# Fitting an antibody to a charged, helical protein surface

How can an antibody cover hydrophobic side chains when charged ones lie right beside them? Burying nonpolar surface is generally favorable, but stripping water from a charge is costly unless a partner replaces it. The target, a helix-turn-helix transcriptional regulator from Luteibacter, poses this problem on a largely helical surface. The binder is an antibody Fv with a heavy chain (HC) and a light chain (LC).

Target: MPKRQTGTASIHSEEYKAFCGFLAETRVAQGITQVELARRLGVSQPYISHVEKGDVRVDPIQLIRWLEQCEVDPSEWLVQLYARVQRIKPGRRLR

Starting design: VH: QVQLQESGAEVMKPGASVKISCKATGYDFTFFELEWVKQRPGHGLEWIGEIDIFLKKLYYNEKFKGKATFTADTSSNTAYMQLSSLTSEDSAVYYCARYALVRHYWGQGTTLTVSS VL: DIELTQSPATLSVTPGDSVSLSCRASQSVWLLMHWYQQKSHESPRLLIKYSHFKPSGIPSRFSGSGSGTDFTLSINSVETEDFGMYFCQQLFGSPSTFGGGTKLEIK

Folding the sequences together gives this model.
Amino acid sequence: MPKRQTGTASIHSEEYKAFCGFLAETRVAQGITQVELARRLGVSQPYISHVEKGDVRVDPIQLIRWLEQCEVDPSEWLVQLYARVQRIKPGRRLR
Amino acid sequence: QVQLQESGAEVMKPGASVKISCKATGYDFTFFELEWVKQRPGHGLEWIGEIDIFLKKLYYNEKFKGKATFTADTSSNTAYMQLSSLTSEDSAVYYCARYALVRHYWGQGTTLTVSS
Amino acid sequence: DIELTQSPATLSVTPGDSVSLSCRASQSVWLLMHWYQQKSHESPRLLIKYSHFKPSGIPSRFSGSGSGTDFTLSINSVETEDFGMYFCQQLFGSPSTFGGGTKLEIK
């Protein structure tokens, strides 16, 4: 029997924590406040804060829009996210 | 601008320990991921490991476990690598390097000479 | 450990020549390959990140390509300041590893 995928567990995992930290880092590195990013995305500032803390999940399309509004190439960002995830544990997780 | 400033050159005796510092300026230390790299003539570049301040994680190359110890002081934006039980094989230039999305920074290098 | 083999070990060229430097990994590293330039008595300088992304401030004559096991750094019309050592680094496996380098020297 195939093992059950634990999607909820991933939101609380070290990998998901790294994802959220990298989102916050990306915004800060570009000099963009949570208020300004909220304005660019048409959402509230508390929403930005909850996403960056890992309280609210973003879907892949919202992630692309988020990164574009941070003026960051989504494809490069994803490659770097993968690199960060690979470093959290010895060896590869996604093989 | 972001800079990584390493501590100065060291001359040490075998068996001693040394602590190399890497001070970051111009960036939020909270998101600090820092690698340590060793370079010896004839042996190329070797990755020693990484400290991730945000995740509070340390990753060591197995070759350097027990040799290198990473710490950080967030109040001074400074990362440290301690090398213990020094031998002549520890004579090298040691770099700290910061790996970030927008910019990548290398310290200027710390030359360590271990001699009797 | 993932071994990186750089070739050639030395590349002698005249300014204005276009060149390609090779880095081959012992197993797939996907896109997680960086290229560095190091001049004598200096720290490494990142030229290419993640196979083909170019950091701000890197001249347009530098480009990277490849994925999996085979990676290339290309220099279109070598300039005199380009002479020095070139290293690749993989970030896929633990430990991260470096290639042995290619020396780019004047002919």
């Amino acid at each position: 029997m195939p093992k059950r995928q634990t999607g909820t567990a991933s939101i609380h995992s070290e990998e998901y924590k790294a994802f959220c930290g990298f989102l916050a880092e990306t915004r800060v590195a570009q000099g963009i406040t949570q208020v300004e990013l909220a304005r660019r995305l048409g959402v509230s500032q508390p929403y930005i804060s909850h996403v960056e803390k890992g309280d609210v999940r973003v879907d892949p399309i919202q992630l692309i829009r988020w990164l574009e509004q941070c003026e960051v190439d989504p494809s490069e960002w994803l490659v770097q996210l993968y690199a960060r995830v690979q470093r959290i544990k010895p060896g590869r997780r996604l093989r | 601008q972001v800079q990584l400033q390493e501590s100065g050159a060291e001359v040490m005796k075998p068996g001693a320990s040394v602590k190399i510092s890497c001070k970051a300026t111009g960036y939020d230390f909270t998101f600090f991921e820092l690698e340590w790299v060793k370079q010896r003539p004839g042996h190329g570049l070797e990755w020693i490991g990484e400290i991730d301040i945000f995740l509070k994680k340390l990753y060591y190359n197995e070759k350097f476990k027990g040799k290198a110890t990473f710490t950080a002081d967030t109040s001074s934006n400074t990362a440290y690598m301690q090398l213990s039980s020094l031998t002549s094989e520890d004579s090298a230039v040691y770099y700290c390097a910061r790996y970030a999305l927008v910019r990548h920074y290398w310290g200027q290098g710390t030359t360590l000479t271990v001699s009797s | 450990d993932i071994e990186l083999t750089q070739s050639p070990a030395t590349l002698s060229v005249t300014p204005g020549d276009s060149v390609s430097l090779s880095c081959r990994a012992s197993q797939s590293v996907w896109l997680l390959m960086h290229w560095y330039q190091q001049k004598s008595h200096e720290s490494p300088r990142l030229l290419i990140k993640y196979s083909h992304f170019k950091p701000s401030g890197i001249p347009s004559r530098f480009s990277g390509s490849g994925s999996g096991t085979d990676f290339t750094l290309s220099i279109n019309s070598v300039e005199t300041e380009d002479f020095g050592m070139y290293f690749c680094q993989q970030l896929f496996g633990s430990p991260s590893t470096f290639g042995g380098g290619t020396k780019l020297e004047i002919k």

All structures and effects below come from a computed model, and although plausible, none has been measured.

Numbering runs sequentially along each chain, and residues without HC or LC belong to the target. Initially, the HC loops meet the helix containing K17 and E25, the LC loops cover the stretch from E76 to A83, and HC L101 reaches both. Each round is compared with the template, the best design so far.

## Round 1

HC E35D/LC Y50F is predicted to leave binding essentially unchanged, so the template stays. Neither acid at HC 35 makes steady contact with the target. Without its hydroxyl, the CDR-L2 ring at LC 50 still lies against V79 and Q80 but loses A83. The hydroxyl appears dispensable in this setting.

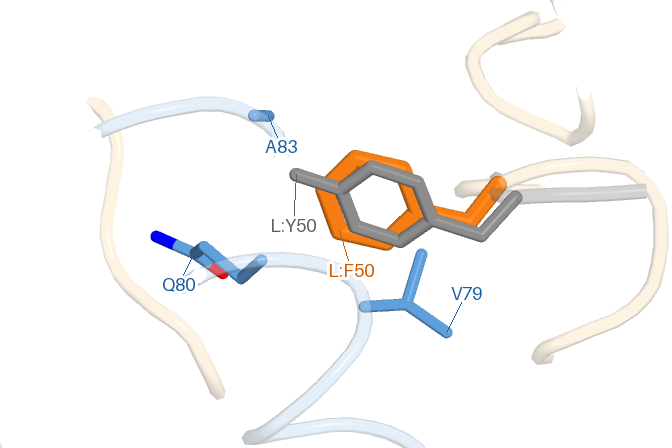
LC Y50F near V79, Q80 and A83, with the old side chain gray, the new one orange and target residues blue. Throughout, dashed lines are the polar contacts of just the one model drawn; the text goes by what most predictions agree on, which may be fewer bonds.

## Round 2

HC F54W, in CDR-H2, is predicted to strengthen binding and enters the template. Tryptophan keeps phenylalanine's packing against K17 and G21 and adds a hydrogen bond to the K17 backbone. Glycine has no side chain, so the helix probably offers room here for a broad ring. New contacts with L94 elsewhere in the loop may also contribute.

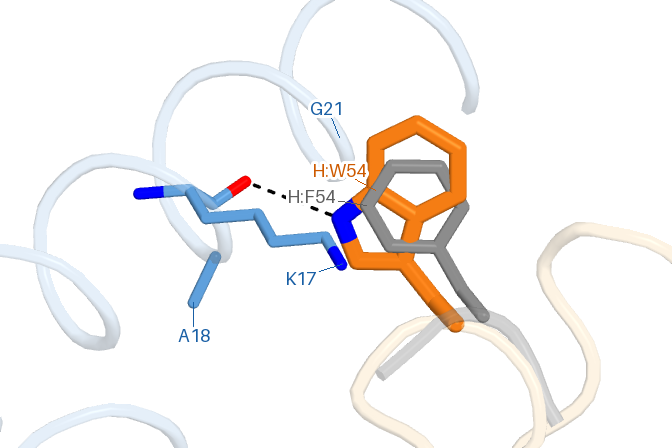
HC F54W beside K17, A18 and G21.

## Round 3

HC L55E/Y59D with LC F53K/F92S is predicted to weaken binding greatly and is discarded. In the template, HC L55 covers K17, A18 and I88, LC F53 covers E76, LC F92 meets Y82, and HC Y59 only grazes the target. The variant cannot be placed reliably, so its contacts are unknown. Exchanging so much nonpolar surface for charged or polar groups is a plausible cause.

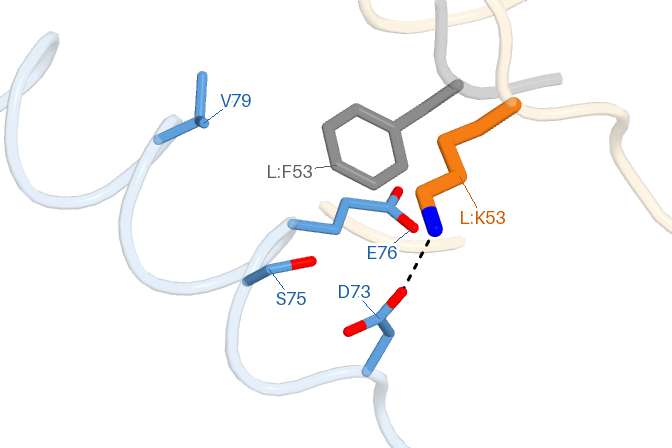
LC F53K with D73, S75, E76 and V79.

## Round 4

Predicted binding holds level with HC Y27L/I51L/L101M and LC F92Y, and the template is retained. HC 27 gives up its contacts with E25 and A29, and HC 51 leaves L94. In CDR-H3, methionine keeps leucine's contacts with F22, V72, E76 and W77 but loses Q80, while LC Y92 adds packing against Q86. These changes may offset one another or simply matter little.

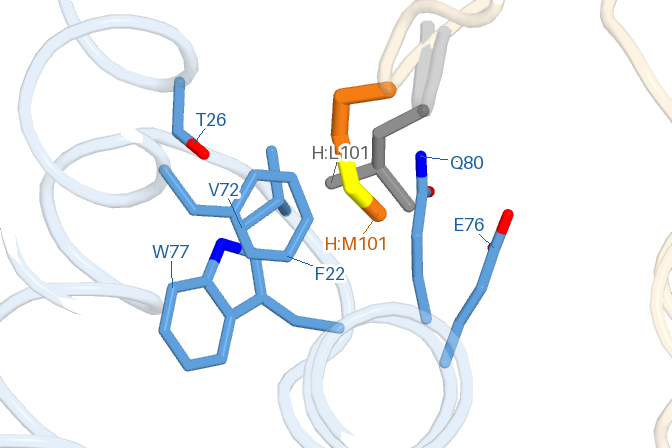
HC L101M among F22, V72, E76, W77 and Q80.

## Round 5

HC F31Y/L101I makes no appreciable difference to predicted binding and is not adopted. HC I101 retains leucine's partners and adds T26, while HC Y31, in CDR-H1, keeps A24 and V28 but loses E25. The antibody shifts, with HC F32 taking over from HC Y27 against E25. Contacts can rearrange without a net gain.

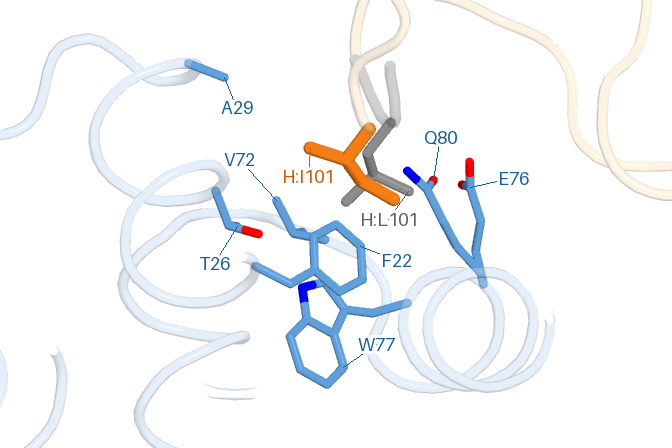
HC L101I among F22, T26, V72 and W77.

## Round 6

HC F31Y/LC L91F is predicted to diminish binding, so the template stands. HC Y31 touches A24, E25 and V28, as phenylalanine does. In CDR-L3, LC 91 trades a backbone hydrogen bond with Q86 for packing against A83. The antibody again shifts, losing the HC Y27 bond to E25, but the contacts do not single out a cause.

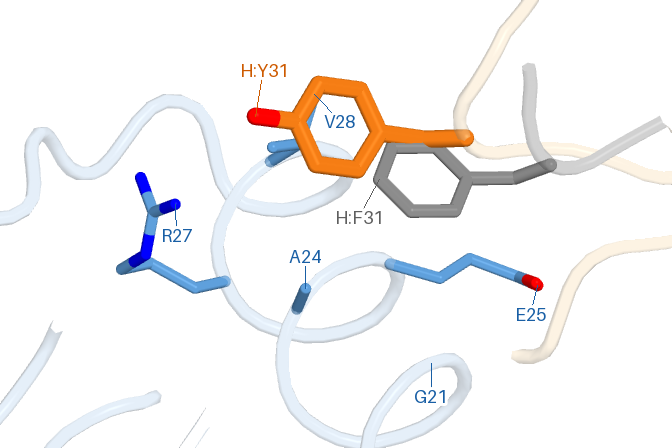
HC F31Y beside A24, E25 and V28.

## Round 7

HC E50Y/W54L/K57D/L58W is predicted to weaken binding sharply and is set aside. HC 50 loses its salt bridge with R87, HC 54 leaves K17 and G21, and HC 57 exchanges its E14 salt bridge for one with R92. HC 58 moves from L94 to R95. The antibody shifts, and the new contacts toward the target's tail apparently cannot replace those lost on the helices.

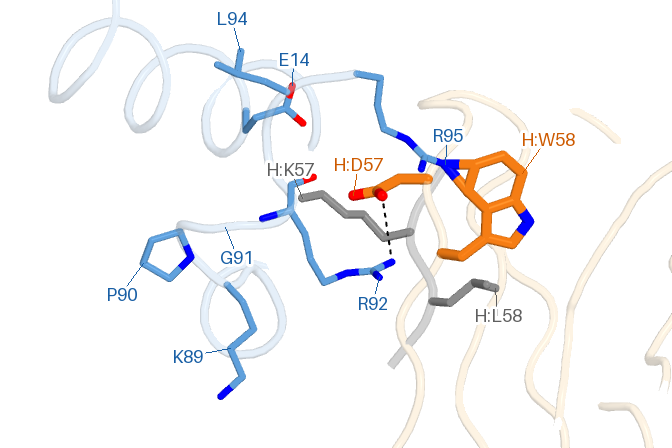
HC K57D/L58W with E14, R92, L94 and R95.

## Round 8

HC K57R alone is predicted to diminish binding, and lysine stays. Lysine forms a salt bridge with E14 and a hydrogen bond to the K89 backbone, whereas arginine only brushes E14 and I88 as the antibody shifts. The charge is conserved, so the bulkier, planar guanidinium group may fit the surrounding arrangement less well.

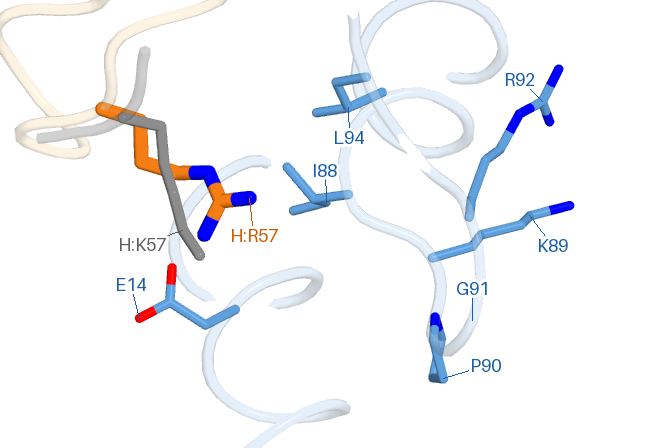
HC K57R near E14, I88 and K89.

## Round 9

HC L101I/LC P95S is predicted to boost binding and becomes part of the template. Isoleucine keeps F22, V72 and W77, gains T26 and lets go of E76 and Q80. Serine, in CDR-L3, skims R87, where proline has no steady contact, and HC Y59 now packs against that arginine. Branched packing or a more flexible loop could help, but neither substitution is isolated, and round 5 includes isoleucine without a gain.

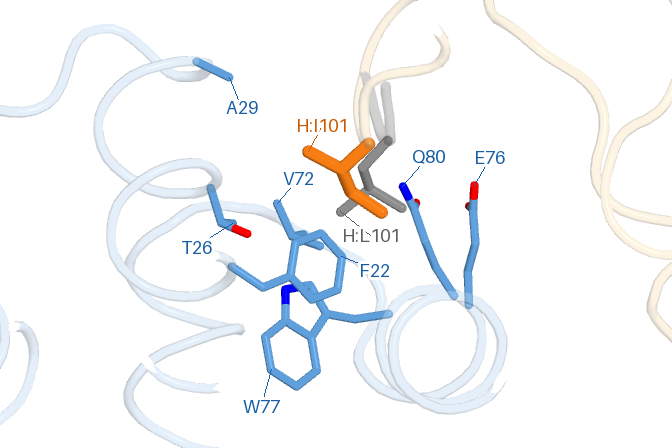
HC L101I with F22, T26, V72, E76, W77 and Q80.

## Round 10

The pair HC L58S/LC L32V is predicted to weaken binding substantially and is dropped. HC 58 has no steady target contact before or after. In CDR-L1, the shorter LC V32 keeps A83 but no longer reaches Y82. That gap may be costly, though serine could also disturb CDR-H2, where HC W54 loses a hydrogen bond to K17.

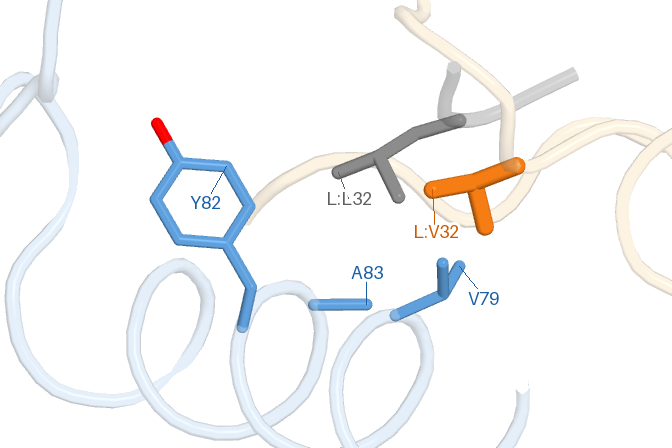
LC L32V beside V79, Y82 and A83.

## Round 11

HC I51V/L55F/K57R with LC G93L is predicted to diminish binding greatly, leaving the template in place. HC 51 remains out of contact, HC F55 keeps K17 and A18 but loses I88, and LC L93 now packs against Q86. Here HC R57 preserves the E14 salt bridge and touches I88, so a broken ion pair is not the explanation. Added bulk may strain the loops.

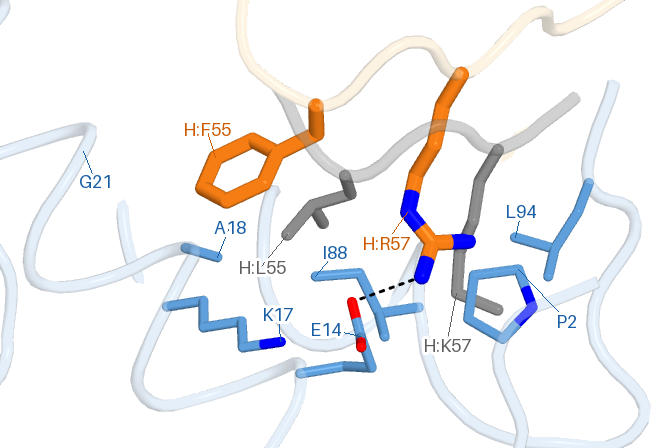
HC L55F/K57R near E14, K17, A18 and I88.

## Round 12

HC Y59K, in CDR-H2, is predicted to weaken binding and is not kept. Tyrosine packs against R87. Lysine instead forms a hydrogen bond to its backbone while bringing two positive charges together. Repulsion and lost ring packing probably outweigh the new bond.

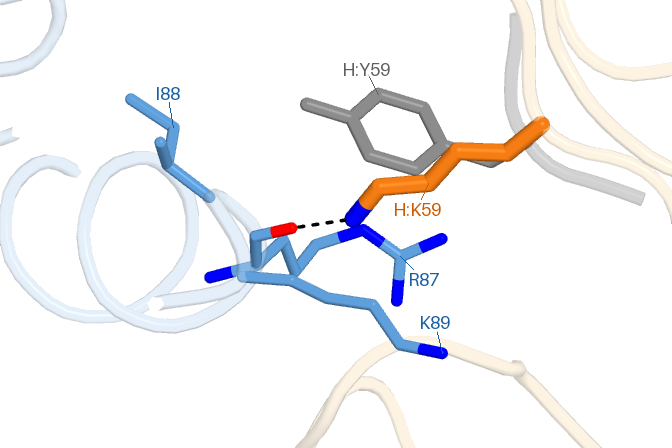
HC Y59K near R87, I88 and K89.

## Round 13

HC V102L with LC L32Y/K49Y/G93D is predicted to diminish binding severely, and the template is unchanged. The framework position LC 49 exchanges its E76 salt bridge for a hydrogen bond, and HC 102 largely withdraws from Q30. LC Y32 keeps Y82 and A83 and bonds to the A83 backbone, while LC D93 pairs with R93. These polar gains seem insufficient, particularly as LC L31 also loses V79.

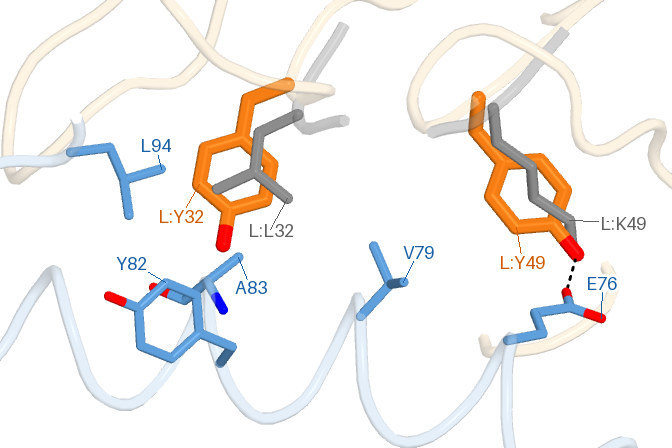
LC L32Y/K49Y with E76, V79, Y82 and A83.

## Round 14

With HC D28P/W54Y, predicted binding stays about the same, and neither substitution is adopted. Proline, in CDR-H1, turns a glancing contact with V28 into packing. Tyrosine still covers K17 and G21 but lacks tryptophan's hydrogen bonds to K17. Either the changes compensate, or ring coverage matters more than those bonds.

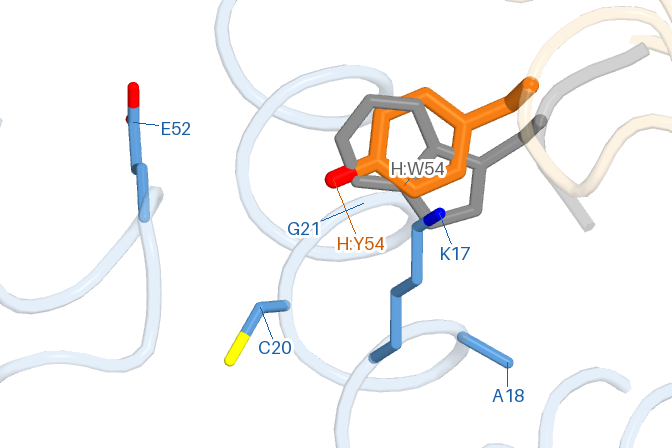
HC W54Y beside K17, A18 and G21.

## Round 15

LC F53Y, in CDR-L2, is predicted to have little effect on binding, so the template keeps phenylalanine. Both rings lie against E76, and the hydroxyl adds a hydrogen bond to S75. Such a bond may merely replace one to water.

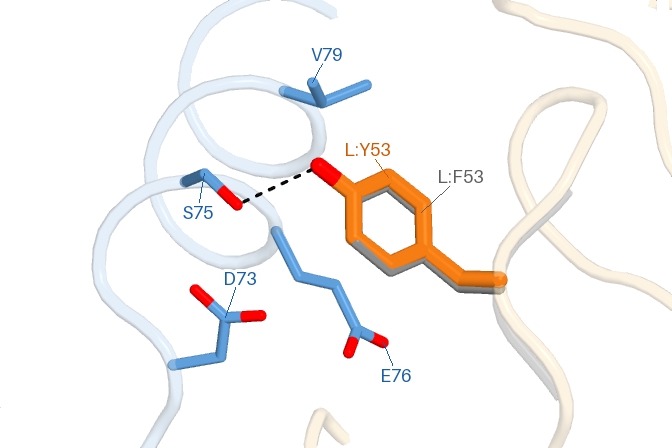
LC F53Y near S75, E76 and V79.

## Round 16

LC L31Y/S94Y is predicted to weaken binding and is left behind. In CDR-L1, LC L31 packs against V79, but tyrosine finds no steady partner. LC 94 goes from grazing R87 to packing against K89, while HC Y59 loses R87. The new contact probably fails to repay the packing lost on the helix.

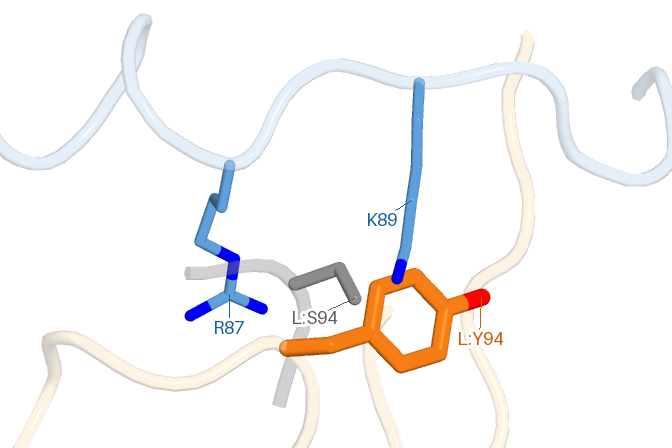
LC S94Y beside R87 and K89.

## Round 17

HC F31Y/E33R with LC F53Y/L91F is predicted to strengthen binding, and all four substitutions enter the template. HC Y31 keeps A24 and trades G21 and E25 for V28, while HC F32 settles against E25, V28 and A29. LC Y53 bonds to S75, and LC F91 gains A83.

In CDR-H1, HC R33 gives up glutamate's salt bridge with R84, yet still packs against it and forms a hydrogen bond to Q80. It sits near the like charges of R84 and R87, so simple charge matching cannot explain the gain. The other three substitutions bring no benefit in rounds 6 and 15, which hints at a role for arginine or for the combination, though the template has also changed since round 6.

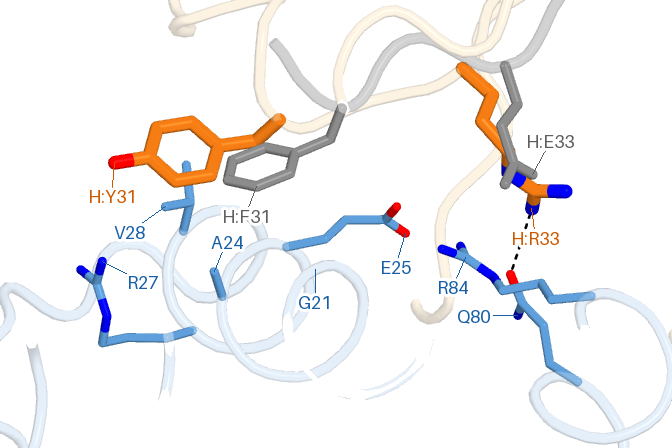
HC F31Y/E33R with A24, V28, Q80 and R84.

## Round 18

HC Y99T, in CDR-H3, is predicted to leave binding much as it is, and the template stays. Tyrosine only skims E25, and threonine only skims E25 and R84. With so little contact, side-chain size seems to matter little here.

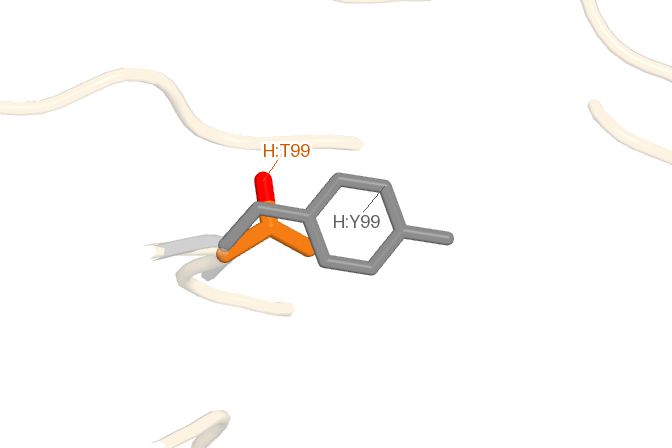
HC Y99T, with no target residue close enough to be drawn.

## What the target asks of a binder

The best design is that of round 17, carrying HC F31Y/E33R/F54W/L101I and LC F53Y/L91F/P95S. It is predicted to bind far more strongly than the starting antibody, with a confidently modelled interface.

Final design: VH: QVQLQESGAEVMKPGASVKISCKATGYDFTYFRLEWVKQRPGHGLEWIGEIDIWLKKLYYNEKFKGKATFTADTSSNTAYMQLSSLTSEDSAVYYCARYAIVRHYWGQGTTLTVSS VL: DIELTQSPATLSVTPGDSVSLSCRASQSVWLLMHWYQQKSHESPRLLIKYSHYKPSGIPSRFSGSGSGTDFTLSINSVETEDFGMYFCQQFFGSSSTFGGGTKLEIK

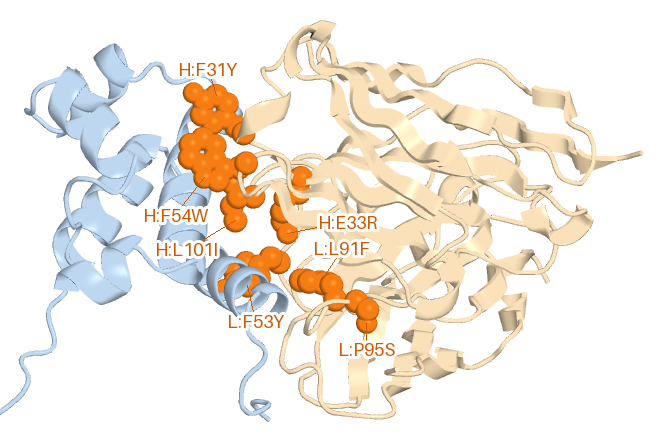
The final complex, with the target pale blue, the binder pale orange and side chains that differ from the start as orange spheres.

The predictions favor an aliphatic side chain at HC 101 against F22, T26, V72 and W77. Around it, they favor a broad ring at HC 54 over G21, leucine at HC 55 against K17 and A18, and aromatics at HC 31 and 32 along A24 to A29. On the other helix, LC W30, L31, L32, Y50, F91 and F92 cover V79, Y82 and A83.

The favored design pairs HC E50 with R87 and LC K49 with E76, and rests HC Y59 against R87. Arginine at HC 33 is supported only alongside its companion substitutions.

The predictions argue against lysine at HC 59 and arginine at HC 57, each tested alone. More tentatively, they discourage shortening LC L32, enlarging LC L31 or G93, and replacing several nonpolar contacts with charged groups. An added hydrogen bond or salt bridge is no guarantee of stronger predicted binding, especially when packing on the helices is lost.